The target is a winged helix-turn-helix transcriptional regulator from Deferribacterales.

Target sequence: MNIYDIYAEKLKVLGHPIRLQLVHGLSKKECNVTKISEMMSIPQAIISRHLSLLKNAGIVEGERDKNVICYKVIDEKIRKIVDILMEEEE

Starting minibinder: SGWREQAARLERELKAAHRGLMEKFAGDPEMRRFIERAFAKHLRAFRAARAAGKSLDDLQDIIDLFKLKVFFKYEERQ

In silico complex, binder last:
């Protein structure tokens, strides 16, 4: 797989407003999907599906923390791109 | 139900999410001000998308974006 295929796939996965927001938020603070679902009344399956797409593309990684999985952004180039795009957004 | 009925239901759901978050953060004036600003932006975006005939999935995404915006704001402050 060449470098253009790799980054094209990552950008394709980022081409969704929910996944952009997840990457932006996770780049500032790791969080777990259960907390998102419980606090915001978003079905856990919906959040998990978006995170799975990001994980499969190599943008985020999940780590076990006790009985929950915490997600963090691991692709530094994607982090920088999202930071540039989201400058001055609240 | 047709698209028009479902879009109207989703707008009510967005407004209910706003009320629920305002109640959840009743003791946090800074979060309440943030939720009000975020709601105004997302309601405007929702109504524009609804007027443009966007899919029900696109409309649902705006509701989820509003909720996630509030969530990550709260997390930044922790």
């Amino acid at each position: 797989m060449n470098i253009y295929d790799i980054y094209a796939e990552k950008l394709k996965v980022l081409g969704h407003p929910i996944r952009l927001q997840l990457v932006h938020g996770l780049s500032k603070k790791e969080c777990n999907v259960t907390k998102i679902s419980e606090m915001m009344s978003i079905p856990q399956a919906i959040i998990s599906r978006h995170l799975s797409l990001l994980k499969n593309a190599g943008i985020v990684e999940g780590e076990r923390d006790k009985n929950v999985i915490c997600y963090k952004v691991i692709d530094e180039k994607i982090r920088k791109i999202v930071d540039i795009l989201m400058e001055e957004e609240e | 139900s047709g698209w028009r009925e479902q879009a109207a239901r989703l707008e009510r759901e967005l407004k209910a999410a706003h009320r629920g978050l305002m109640e959840k953060f009743a003791g946090d004036p800074e979060m309440r001000r943030f939720i009000e600003r975020a709601f105004a932006k997302h309601l405007r975006a929702f109504r524009a998308a609804r007027a443009a005939g966007k899919s029900l999935d696109d409309l649902q995404d705006i509701i989820d974006l509003f909720k996630l915006k509030v969530f990550f704001k709260y997390e930044e402050r922790q």

Nothing here has been assayed; the structures and all effects on binding are a model's predictions.

## Variant 1

Given Lys69→Ile + Phe72→Thr, the model expects much weaker binding than for the starting design. On the binder's third helix, Phe72 lies against target Leu22, Gly25 and Leu26 and reaches loop residue Cys31. Threonine keeps only Gly25 of these and hydrogen-bonds to target Gln21. Ile69 trades lysine's hydrogen bond to the target's Glu90 backbone for contact with Gln21, which loses its bond to the backbone of binder Leu65. Uncovering the nonpolar patch is a plausible cost, though neither edit is isolated. The start remains the working design.

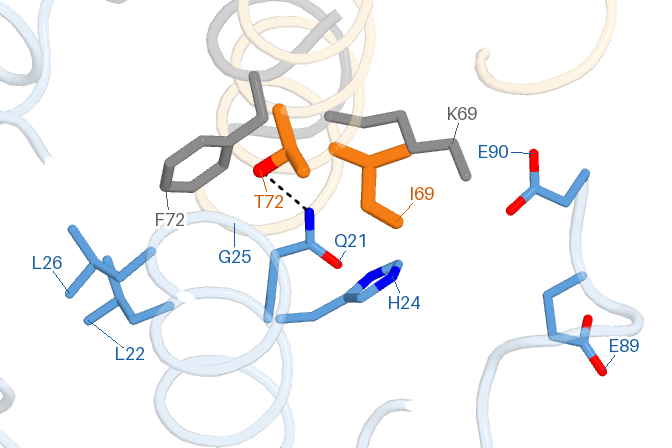
Lys69→Ile + Phe72→Thr near target Gln21, Gly25 and Glu90, with old side chains gray, new ones orange and target residues blue. Throughout, dashed lines are the polar contacts of just the one model drawn; the text goes by what most predictions agree on, which may be fewer bonds.

## Variant 2

In the Lys67→Arg + Glu76→Gln variant, predicted recognition of the target is poorer. Binder Lys67 hydrogen-bonds to the backbone of target Met40 and Ser41, where a helix gives way to a loop; arginine keeps only the Met40 bond. Gln76 settles against target Lys28, while binder Leu68 loses target Gln21. Lysine's compact amine may fit this turn better than a broad guanidinium does. Neither edit is kept.

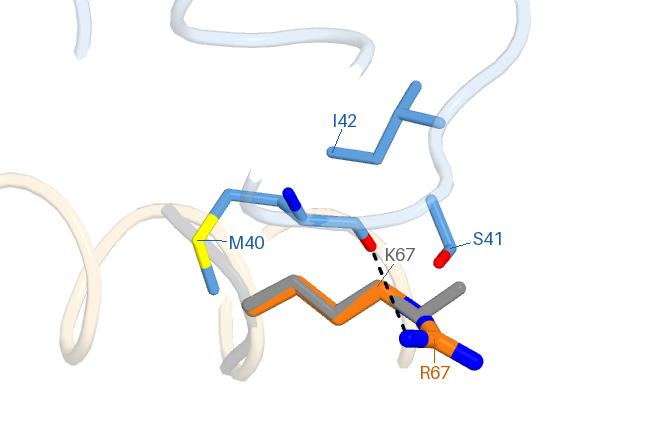
Lys67→Arg beside target Met40, Ser41 and Ile42.

## Variant 3

With Gln60→His + Glu75→Met, this binder is predicted to hold the target more tightly. Neither residue at binder position 60 makes a lasting target contact. Met75 rests against target Lys29 and Lys35, giving up Glu75's salt bridge to Lys35 and backbone hydrogen bond to Lys29. These contacts do not explain the gain, and either edit could be responsible. Both enter the working design.

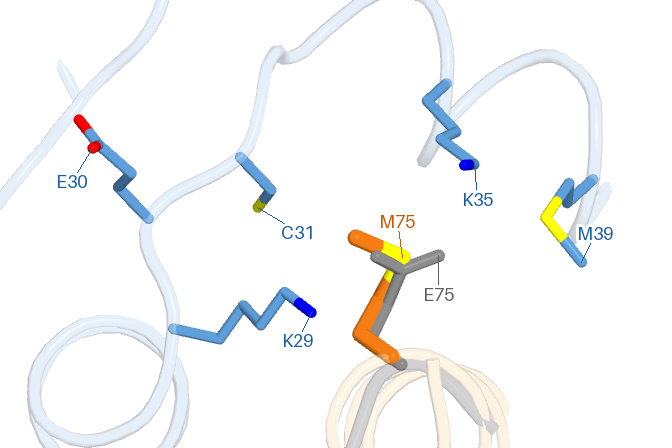
Glu75→Met beside target Lys29, Cys31 and Lys35.

## Variant 4

Given Phe72→Tyr, the model expects sharply diminished binding. The ring still meets target Leu22 and Gly25 but loses Leu26 and Cys31. Binder Leu68 also loses target Ile18, and binder Glu76 its salt bridge to target Lys28, although binder Met75 gains a backbone hydrogen bond to target Lys29. Since only a hydroxyl is added, the patch seems to have little room for extra bulk or polarity. Phe72 stays.

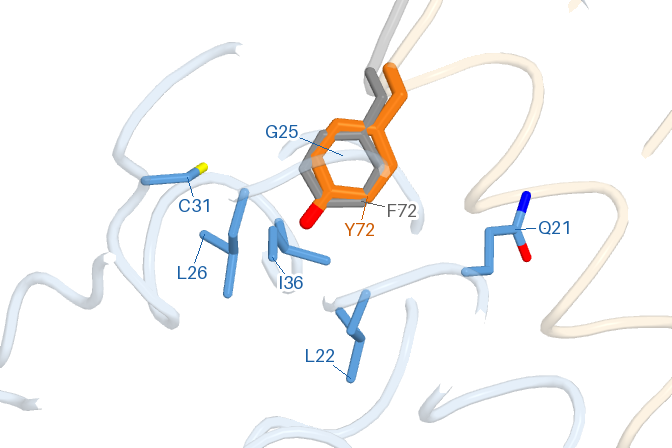
Phe72→Tyr among target Leu22, Gly25, Leu26 and Cys31.

## Variant 5

In the Leu65→Arg variant, modelled recognition is far poorer. Like leucine, arginine lies against target Pro17, Ile18 and Gln21 and makes a backbone hydrogen bond to Gln21; binder Glu76 even gains contact with target Lys28. The contacts alone do not account for the drop. One possibility is the cost of stripping water from a charged group beside nonpolar proline and isoleucine. The edit is dropped.

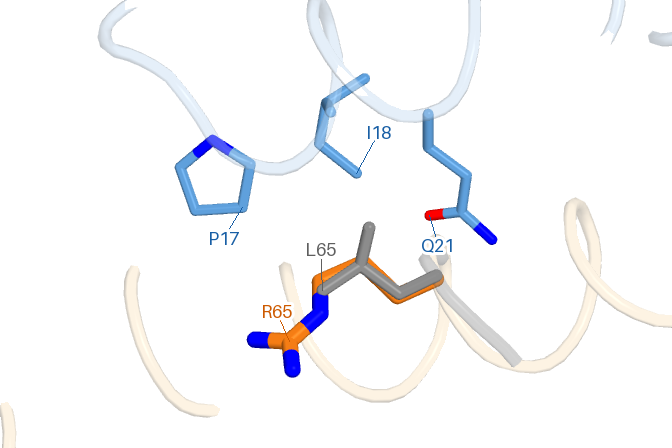
Leu65→Arg against target Pro17, Ile18 and Gln21.

## Variant 6

With Asp61→Asn + Met75→Glu, the binder is computed to bind more tightly. Asp61 only grazes target His16 and Ile18 in the working design, whereas neutral Asn61 sits against Pro17 and Ile18, a nonpolar surface that may accept an amide more readily than a charge. Restoring Glu75 recovers the salt bridge to target Lys35 and the backbone hydrogen bond to Lys29. Either change could help. Both are kept, so the working design now differs from the start by His60 and Asn61.

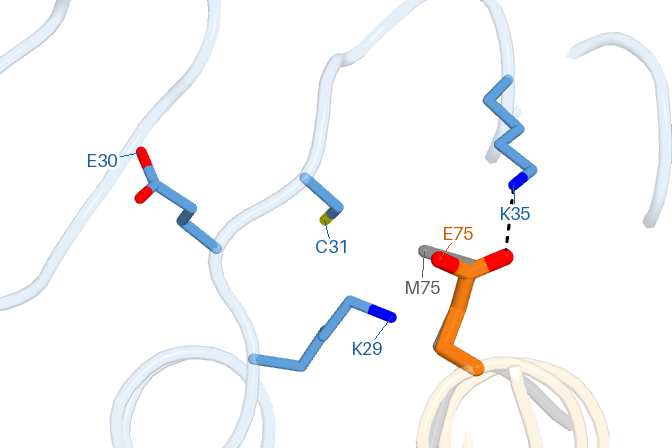
Met75→Glu beside target Lys29, Glu30, Cys31 and Lys35.

## Variant 7

Given Asn61→Asp + Phe71→Tyr, the model expects diminished binding. Asp61 hydrogen-bonds to target His16 and keeps Ile18 but leaves Pro17. Tyr71 covers the same target residues as phenylalanine: Cys31, Lys35, Ile36, Met39 and Met40. Next door, binder Phe72 loses target Leu26. The restored charge, the hydroxyl on a largely nonpolar surface, or both may be responsible. The working design is unchanged.

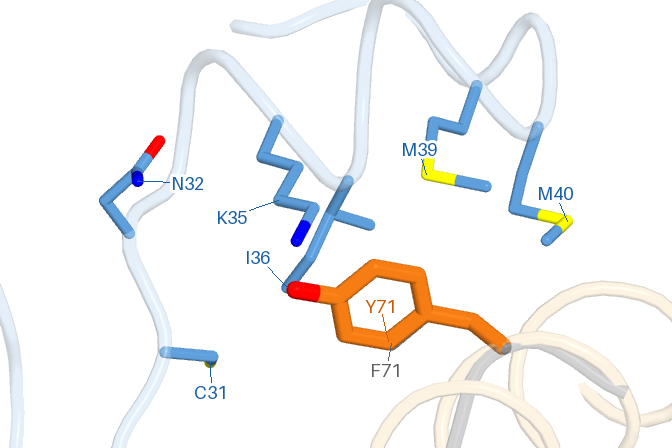
Phe71→Tyr among target Cys31, Lys35, Ile36, Met39 and Met40.

## Variant 8

In the Leu65→Thr variant, predicted recognition is poorer. Threonine retains target Pro17 and Gln21, including the backbone hydrogen bond, but no longer reaches Ile18. The shorter, more polar side chain probably covers this surface less well. Taken with the larger penalty for arginine, this suggests a preference for a medium-sized nonpolar residue. Leu65 stays.

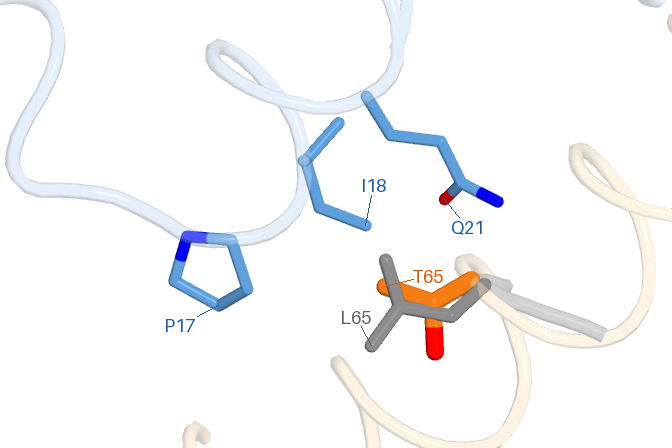
Leu65→Thr near target Pro17, Ile18 and Gln21.

## Variant 9

With Lys67→His + Lys69→Val, the binder is predicted to bind far more loosely. His67 touches target Met40, Ser41 and Ile42 but makes none of lysine's hydrogen bonds to the target backbone. Position 69 is marginal to the interface before and after, though binder Leu65 loses its backbone bond to target Gln21. The missing hydrogen bonds are a likely cost, but the edits cannot be separated. Both are discarded.

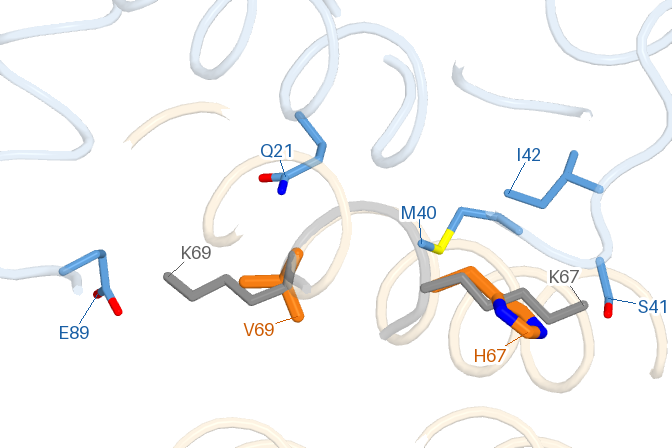
Lys67→His + Lys69→Val with target Gln21, Met40, Ser41 and Ile42.

## Variant 10

Given Leu65→Tyr + Phe71→Met, the model expects greatly reduced binding. It cannot place the binder reliably, so the new contacts are unknown. A bulky ring replaces the leucine beside target Pro17 and Ile18, and a flexible chain replaces the ring that meets target Cys31, Ile36 and Met40. Either could spoil the fit, and neither is carried forward.

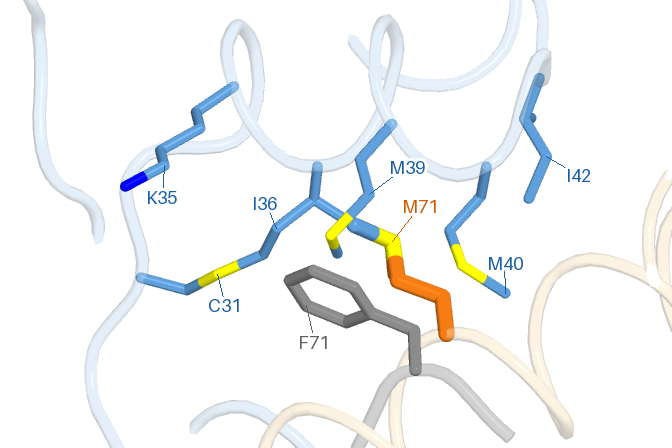
Phe71→Met with target Cys31, Ile36, Met39 and Met40.

## Variant 11

In the Leu65→Arg + Phe72→Trp variant, computed recognition is much poorer. Arg65 loses target Pro17, and Trp72 loses target Leu22 while keeping Gly25, Leu26 and Cys31. Binder Lys67 loses its hydrogen bond to target Met40, and binder Glu75 gains a salt bridge to target Lys29. Arg65 alone already carries a large predicted penalty, so this says little about tryptophan itself. Both edits are dropped.

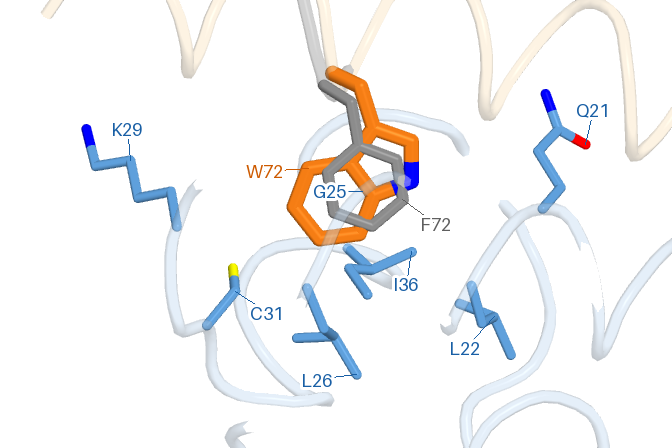
Phe72→Trp among target Leu22, Gly25, Leu26 and Cys31.

## Variant 12

With Phe72→His + Glu75→Asp, the binder is expected to hold the target much more loosely. No trustworthy arrangement of the complex emerges. Judging from the old contacts, histidine would bring a polar ring to target Leu22 and Leu26, and the shorter aspartate might struggle to reach target Lys35. The working design keeps Phe72 and Glu75.

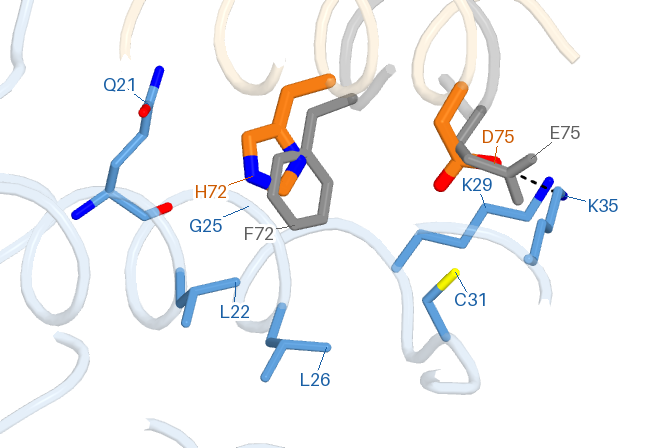
Phe72→His + Glu75→Asp with target Leu22, Leu26, Lys29 and Lys35.

## Variant 13

Given Leu21→Phe + Leu68→Ser, the model expects severely diminished binding. In the working design, Leu21 on the binder's first helix touches target Met40, and binder Leu68 nestles among target Ile18, Gln21, Leu22 and Ile42. The variant's docking is too uncertain to read. Small, polar serine would probably leave that hydrophobic site unfilled, though crowding by Phe21 may also contribute. Neither edit is kept.

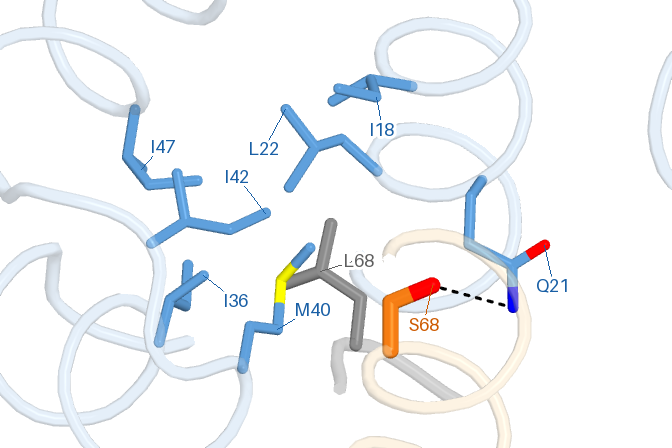
Leu68→Ser with target Ile18, Gln21, Leu22 and Ile42.

## Variant 14

In the Leu68→Tyr variant, predicted recognition is poorer. Tyrosine keeps all of leucine's partners and adds target Ile36. Binder Phe25 and Val70 also gain contact with target Met39 and Met40, respectively. The wider contact does not explain the result; perhaps the larger ring strains the fit or buries its hydroxyl without a partner. Leu68 stays.

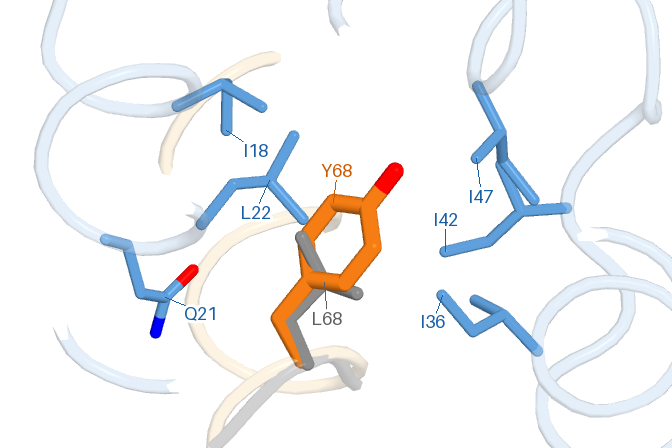
Leu68→Tyr among target Ile18, Leu22, Ile36 and Ile42.

## Variant 15

With Phe71→Tyr + Phe72→Tyr, the binder is modelled as binding far more loosely. Both rings lose target Cys31, and Tyr72 also leaves Leu22 and Leu26, retaining only Gly25. A new salt bridge from binder Glu75 to target Lys29 does not make up the difference. Tyr72 is heavily penalized alone and could account for this result, leaving the share of Tyr71 unknown. Both phenylalanines remain.

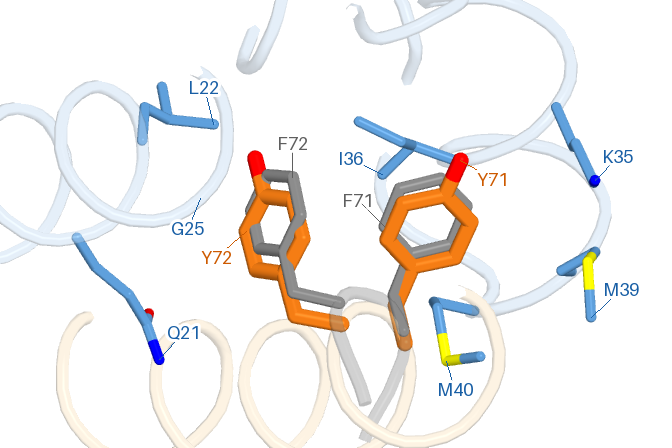
Phe71→Tyr + Phe72→Tyr near target Leu22, Gly25, Ile36 and Met40.

## Variant 16

Given Phe25→Met + Lys67→Arg, the model expects weaker binding. Either residue at binder position 25 only brushes target Met39. Arg67 again keeps the hydrogen bond to the target's Met40 backbone and loses the one to Ser41, while binder Asn61 slips off target Ile18. The echo of variant 2 points toward arginine as the cause, though in both it comes with another edit. The working design stands.

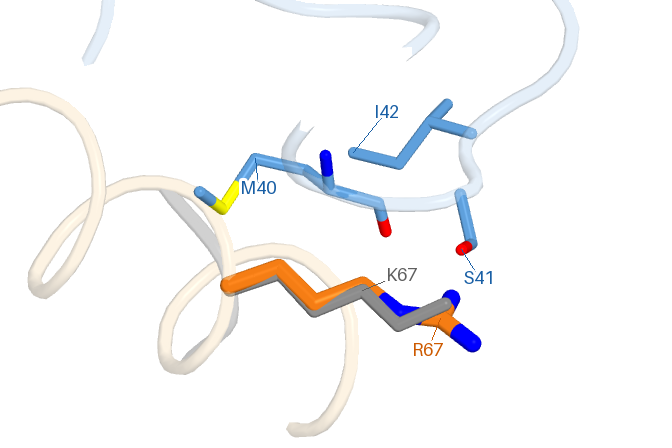
Lys67→Arg next to target Met40, Ser41 and Ile42.

## Variant 17

In the Leu68→Ser + Glu75→Phe variant, modelled recognition is far poorer. As with the earlier Ser68 variant, the model settles on no dependable binding geometry. Serine removes most of the side chain that meets target Ile18, Leu22 and Ile42, and phenylalanine cannot form a salt bridge with target Lys35. Ser68 is the shared suspect, but Phe75 may add to the loss. Both are discarded.

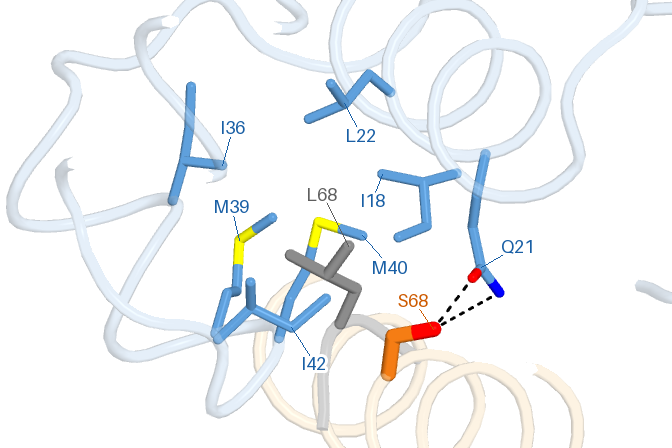
Leu68→Ser with target Ile18, Leu22, Ile36 and Ile42.

## Variant 18

With Leu65→Met + Phe72→Leu, the binder is predicted to bind much more loosely. Met65 keeps target Pro17 and the backbone hydrogen bond to Gln21 but no longer lies against Ile18 or Gln21. Leu72 meets target Gln21 and Gly25, leaving Leu22, Leu26 and Cys31. Binder Leu68 also loses target Ile18 and Ile42. Both replacements are nonpolar, which suggests that shape and reach matter as well as hydrophobicity. Neither is kept.

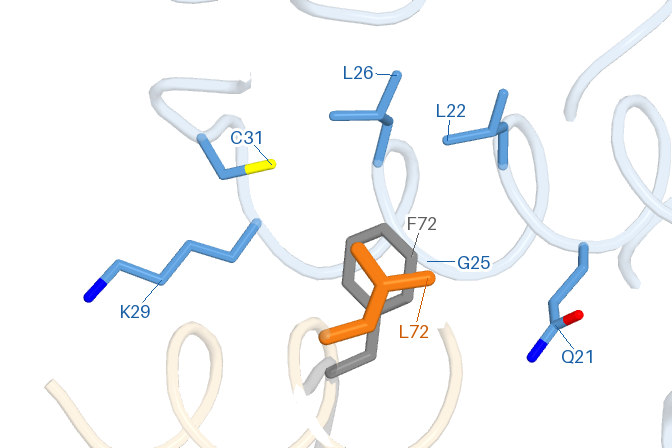
Phe72→Leu near target Gln21, Leu22, Gly25, Leu26 and Cys31.

## Variant 19

Given Asp64→Tyr, the model expects improved binding. On the binder's third helix, Asp64 only skims target Ile18, Gln21, Ile42 and Ile46. Tyrosine lies against target Ile42, Pro43 and Ile46, and binder Val70 gains contact with target Met40. The gain belongs to this single edit, probably because a broad ring covers nonpolar surface that suits a short carboxylate poorly. Tyr64 joins the working design.

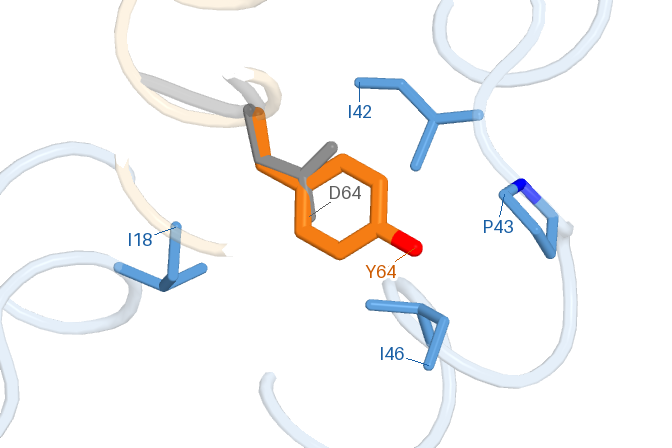
Asp64→Tyr beside target Ile18, Ile42, Pro43 and Ile46.

## Final design

The best design overall carries Gln60→His + Asp61→Asn + Asp64→Tyr. It is predicted to bind far better than the start, with a confidently modelled interface.

Final sequence: SGWREQAARLERELKAAHRGLMEKFAGDPEMRRFIERAFAKHLRAFRAARAAGKSLDDLHNIIYLFKLKVFFKYEERQ

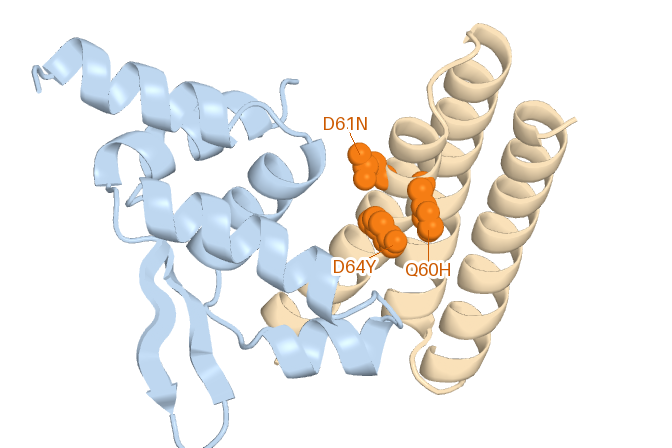
The whole final complex, with the target pale blue, the binder pale orange and side chains that differ from the start as orange spheres.

## What the target wants

The predictions favor a binder helix with a closely fitted hydrophobic face. Leu65 covers target Pro17 and Ile18, and Leu68 sits among target Ile18, Leu22 and Ile42. Phe71 meets target Cys31, Ile36, Met39 and Met40, while Phe72 spans target Leu22, Gly25, Leu26 and Cys31. Tyr64 extends this face onto target Ile42, Pro43 and Ile46. Single edits support the choices at binder positions 64, 65, 68 and 72; the case for Phe71 rests on its contacts and on paired edits.

Around that face, the favored design uses Lys67 to hydrogen-bond to the target backbone at Met40 and Ser41, Glu75 to pair with target Lys35, and neutral Asn61 beside target Ile18. These preferences are less certain because none is tested alone, and Met75 also appears in an improved variant. Binder His60 has no evident interface role.

The predictions argue against arginine or threonine at binder position 65, tyrosine at 68 or 72, and, more tentatively, serine at 68, any other tested replacement for Phe71 or Phe72, and arginine or histidine at 67. Extra contacts are no guarantee of a predicted gain: the model favors keeping the shapes of the central leucines and phenylalanines and adding a ring where nonpolar target surface is still poorly covered.